Substitutions in a minibinder against a bacterial protein

The target is a bacterial glyceraldehyde 3-phosphate dehydrogenase NAD(P) binding domain-containing protein.

Target sequence: MLLMLMQHWREIVKIAINGFGRIGRSVFRILNNRENIDVVAINDIFDKGALTYLLKYDTVMGRFPEEVPLEGDILKTQSQSVKLLAELIQHLYLGRN

Starting binder, the first parent: QSPSERRIRRLNLEIVERAIKLLSKGKVTPKDFPRFSESIGPKDDVIVLSFDKKGNFAIFRLN

All structures and binding outcomes here are computational estimates, and none has been measured.

1. The binder substitutions E17K/A58V give a predicted loss. In the parent, E17 on helix 1 only grazes target R34, and A58 on strand 3 has no stable partner. Lysine might repel that arginine, but the variant cannot be placed reliably, so the cause is uncertain.

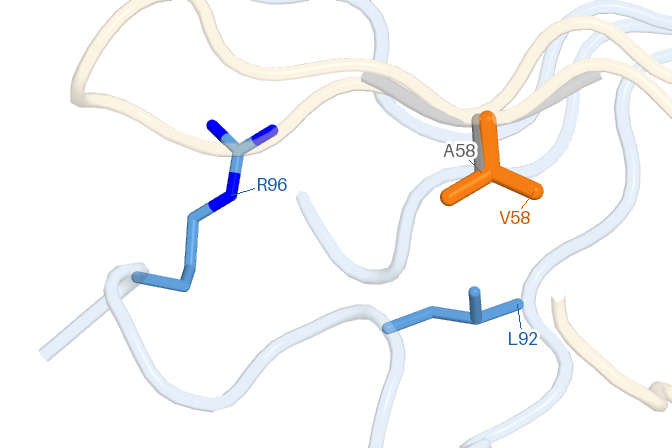
A58V near target L92 and R96, with the old side chain gray, the new one orange and target residues blue. Each close-up shows one of several predicted models, with close polar atoms joined by dashes; the text follows the consensus of the predictions, so the two can differ.

2. With E17T/F51Y, computed binding goes down. F51, on binder strand 2, lies against target I17, I23, G24 and V27. Tyrosine keeps the backbone hydrogen bond to target N18 but loses I17, perhaps because its hydroxyl suits this nonpolar pocket poorly. Binder T17 makes no lasting contact and may share the blame.

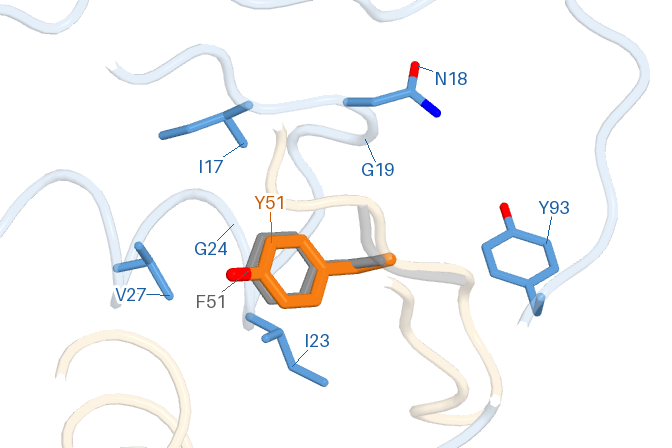
F51Y among target I17, N18, I23, G24 and V27.

3. R18L/F51D ranks lower than the parent. Binder R18 has no regular contact to lose, whereas aspartate at 51 replaces a ring in a hydrophobic pocket with a charge. Burying that charge is probably costly, though there is no dependable model of the complex to show it.

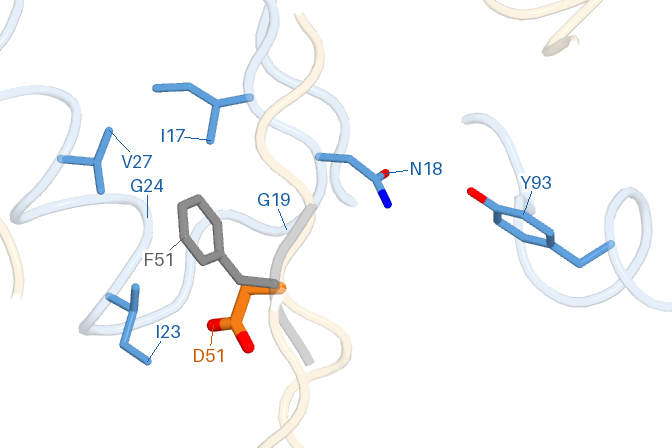
F51D with target I17, I23, G24 and V27.

4. E5Q/L13V/L23G leaves predicted affinity about level, and the parent stays. On the binder, Q5 adds a hydrogen bond to the backbone of target V60, V13 still meets target I30, and G23 gives up target V13. These changes may cancel, or each may matter little.

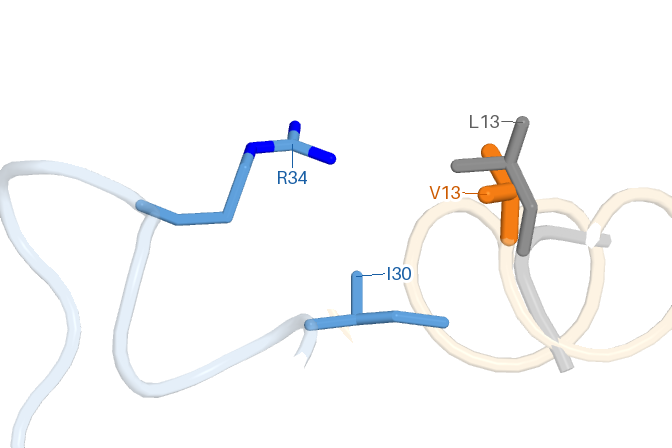
L13V beside target I30 and R34.

5. F36H/F51L/F57S brings a large predicted loss. In the parent, F36 on helix 2 rests against target N43, L85 and I89, F51 fills its pocket, and F57 has no consistent contact. Losing aromatic bulk in separate patches is a plausible cause, but the variant's placement is too uncertain to tell.

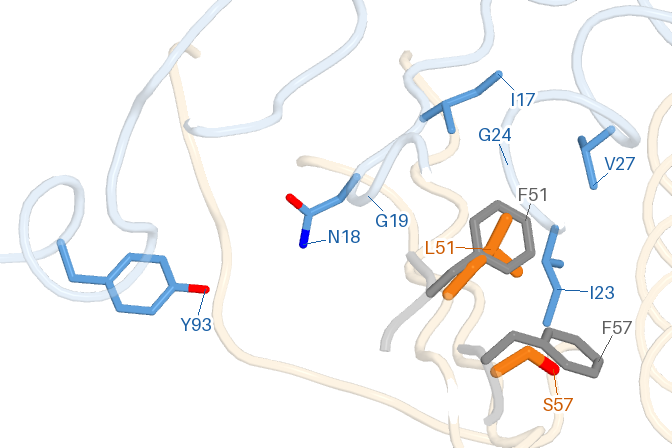
F51L/F57S with target I17, I23, V27 and Y93.

6. With V16A/I20L/S24F, the modelled interface improves greatly, and this design becomes the parent. Along binder helix 1, position 16 moves from target I30 and L31 to S26 and V27, while position 20 leaves target I37 to take over I30 and L31. Binder F24 reaches target V13 and I37, where serine made no firm contact. A smaller side chain at 16 and a large one at 24 seem to let the helix settle better on this hydrophobic surface, although no substitution can be credited alone.

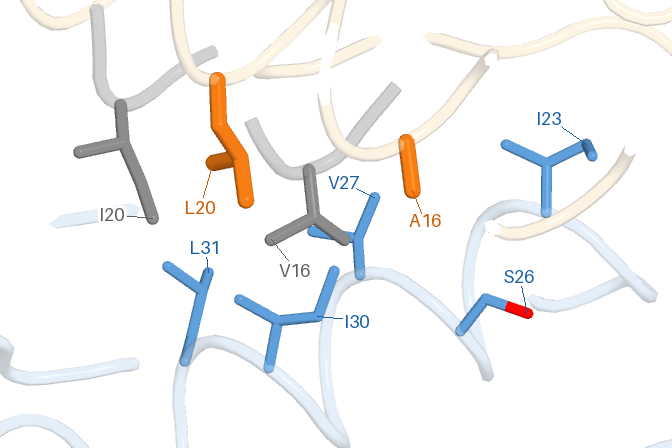
V16A/I20L against target S26, V27, I30 and L31, with the old binder laid onto the new pose.

7. Predicted affinity falls sharply with L23M/F60L. Methionine preserves the contact with target I15, but leucine at 60 no longer reaches target L92. Binder F33 also loses target H91 and L92, suggesting that the F60 ring supports a cluster of contacts around this target loop.

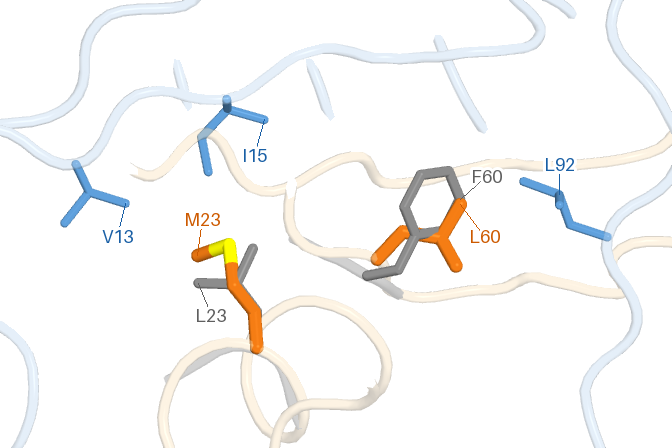
L23M/F60L with target V13, I15 and L92.

8. I8V/L13F ranks lower. Binder V8 still touches target V60, while position 13 trades target M61 for I30. Further along the helix, binder L23 loses target I15 and binder F24 loses target I37, so the new ring may disturb how the helix sits.

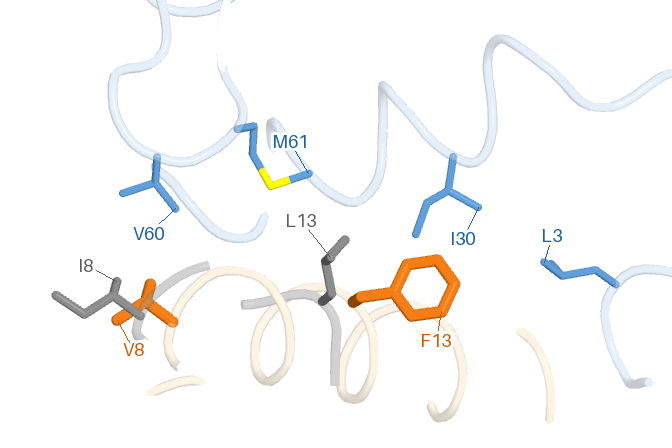
I8V/L13F near target I30, V60 and M61.

9. P42M/S50V yields a predicted gain and is carried forward into the new parent. In a binder loop, methionine reaches target V40, which proline did not engage. On strand 2, valine replaces serine's hydrogen bonds to target N18 and the L92 backbone with packing against the same residues. Added nonpolar contact probably outweighs the lost bonds, though either substitution could be responsible.

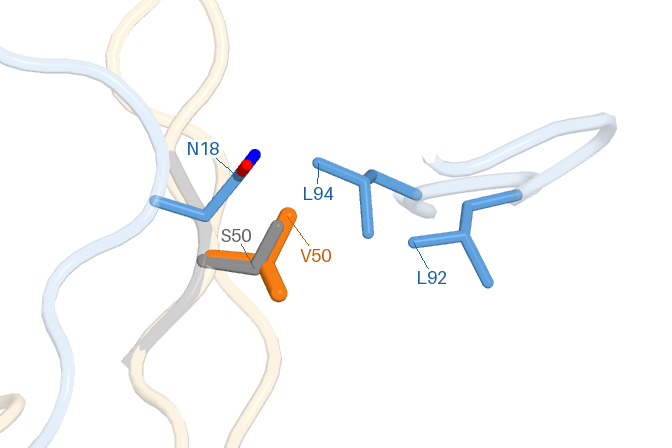
S50V beside target N18, L92 and L94.

10. Under K31A/F36Y/F57Y, the modelled interface deteriorates badly. Binder A31 sheds only a faint contact with target L92, and Y36 keeps its partners while adding target L85. Binder Y57 loses both packing and a backbone hydrogen bond with target N97. That loss, or the cost of burying a hydroxyl at 36, could explain the result.

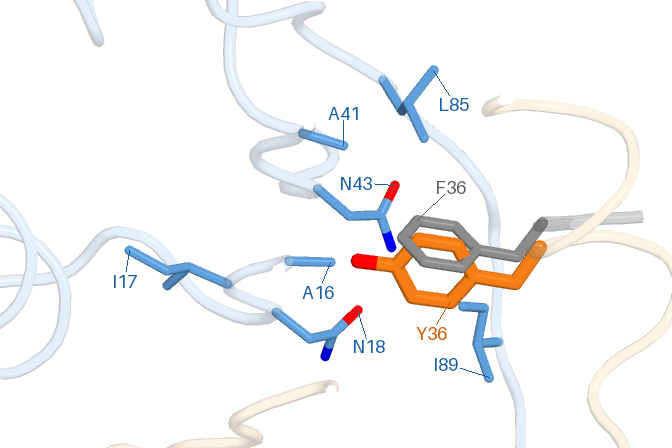
F36Y among target A16, N43, L85 and I89.

11. A16V/S39T/F60R sends computed binding far down. In the parent, A16 sits against target S26 and V27, S39 hydrogen-bonds to target K83 and E87, and F60 covers target L92. Branched side chains could crowd the first two sites, and arginine is a poor partner for leucine, but the variant has no trustworthy bound structure to check.

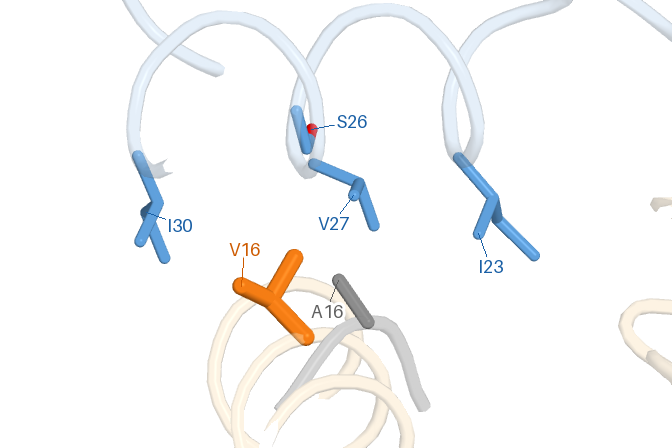
A16V near target I23, S26, V27 and I30.

12. A16V/F24P ranks far lower. Valine shifts from target S26 toward I30, and proline gives up the ring's contacts with target V13, L31 and I37. Proline also lacks the backbone NH that a helix uses for hydrogen bonding, so it may distort the end of helix 1.

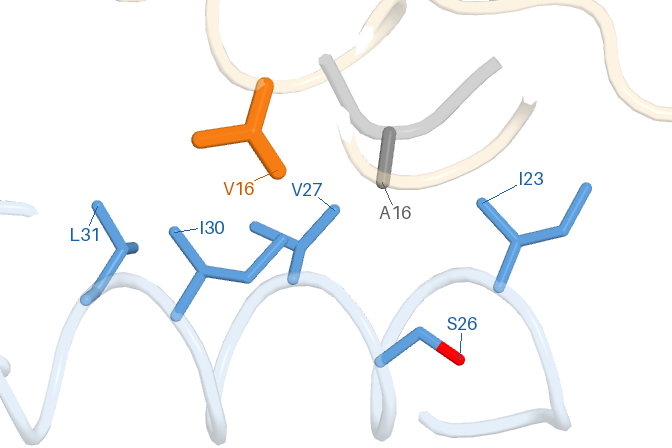
A16V with target S26, V27, I30 and L31.

13. E5L/L20F/V46A produces a steep predicted loss. The parent's L20 fits among target V27, I30 and L31, its V46 meets target K14 and V40, and its E5 merely brushes target V60. Phenylalanine may be too bulky at 20 and alanine too short at 46, but the new contacts cannot be modelled with confidence.

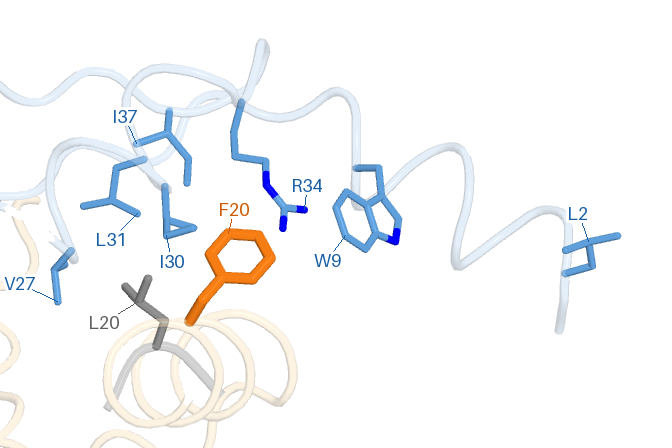
L20F among target V27, I30, L31, R34 and I37.

14. With F51I/D52H, predicted affinity falls a long way. Isoleucine holds the backbone pairing with target N18 and the contact with I23, but loses I17, G24 and V27. Histidine at 52 also lets go of target L94. A shorter, branched side chain apparently cannot fill the space of the flat ring.

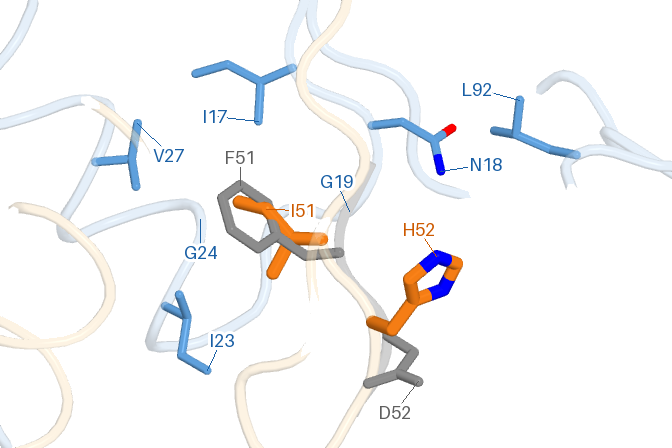
F51I/D52H with target I17, I23, G24, V27 and L92.

15. Computed binding goes down with F24T/F51L/A58E. Leucine at 51, like isoleucine, retains only target I23 and the N18 backbone bond, and threonine at 24 scarcely reaches target I37. Binder E58 gains firmer contact with target L94, which seems too little to offset the missing rings.

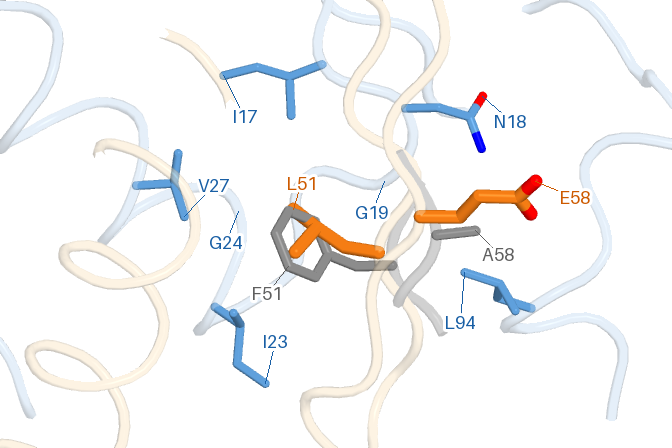
F51L/A58E with target I17, I23, V27 and L94.

16. F36K/S39K makes the modelled interface deteriorate severely. Binder K36 leaves target A16, N43 and I89 for Y93 and a hydrogen bond to the L92 backbone. Binder K39 loses serine's bonds to target K83 and E87 and forms no salt bridge in return. Long, charged side chains appear to displace helix 2, even with an acidic partner nearby.

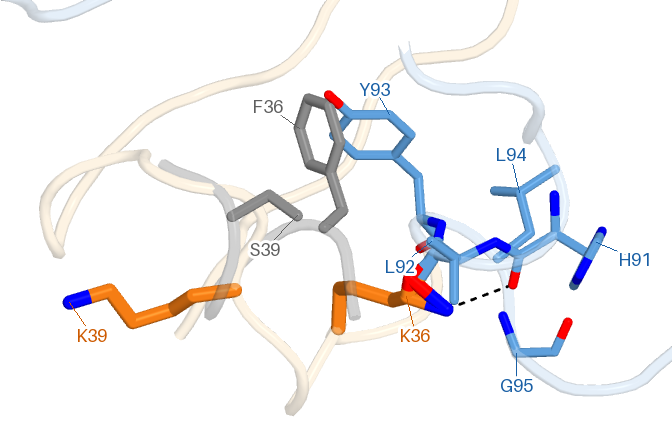
F36K/S39K near target H91, L92, Y93 and L94, with the old binder laid onto the new pose.

17. R9I/F33L results in a large predicted loss. Isoleucine keeps target V60 but loses M61, and leucine keeps target L92 but loses I89. Both replacements are hydrophobic yet smaller, which suggests that reach matters at these target loops.

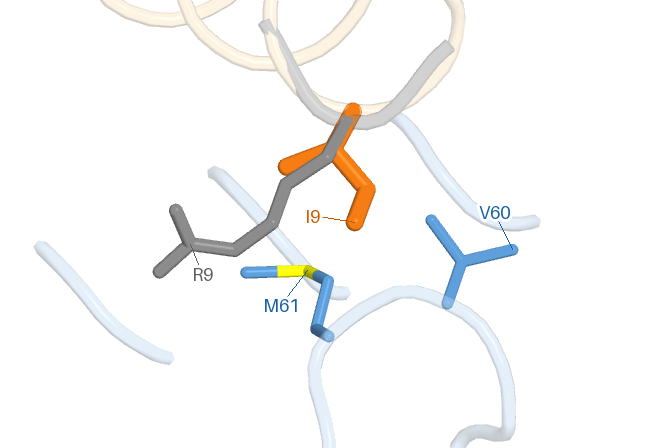
R9I beside target V60 and M61.

The best design is the parent from trial 9, carrying V16A/I20L/S24F/P42M/S50V. It ranks far higher than the starting binder, and its interface is predicted with confidence.

Final sequence: QSPSERRIRRLNLEIAERALKLLFKGKVTPKDFPRFSESIGMKDDVIVLVFDKKGNFAIFRLN

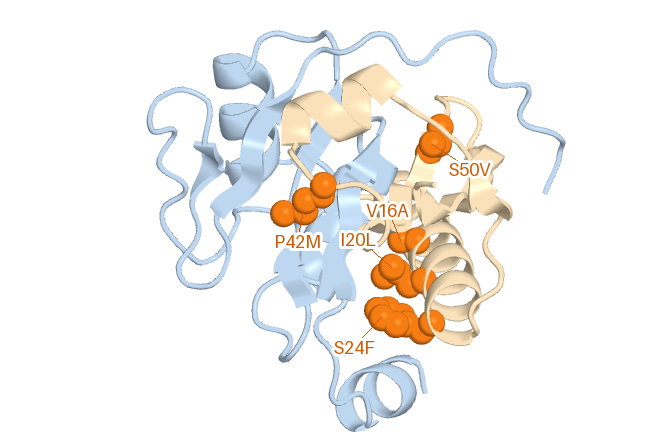
The whole final complex, with the target pale blue, the binder pale orange and side chains that differ from the start as orange spheres.

The predictions favor a binder that pairs a strand with the target and surrounds it with closely fitted nonpolar side chains. Because every trial combines substitutions, the preferences at single positions are inferences. Binder I47, L49 and F51 make backbone hydrogen bonds along target K14, A16 and N18. Position 51 is best served by phenylalanine, which spans target I17, I23, G24 and V27. Nearby, the binder pair M42 and V50 is favored over proline and serine.

On binder helix 1, the preferred pattern is a small A16, a medium L20 and an aromatic F24, covering target V27, I30, L31, I37 and V13, with the long R9 reaching target V60 and M61. Across the strand, binder F33, F36 and F60 cover the target loop around I89 and L92, while the small, polar S39 bonds to target K83 and E87.

The predictions discourage shrinking these binder phenylalanines, adding hydroxyls or charges to them, enlarging positions 16, 20 or 39, and putting proline at 24. Hydrophobicity alone appears insufficient, as each side chain also needs the size and shape of its site.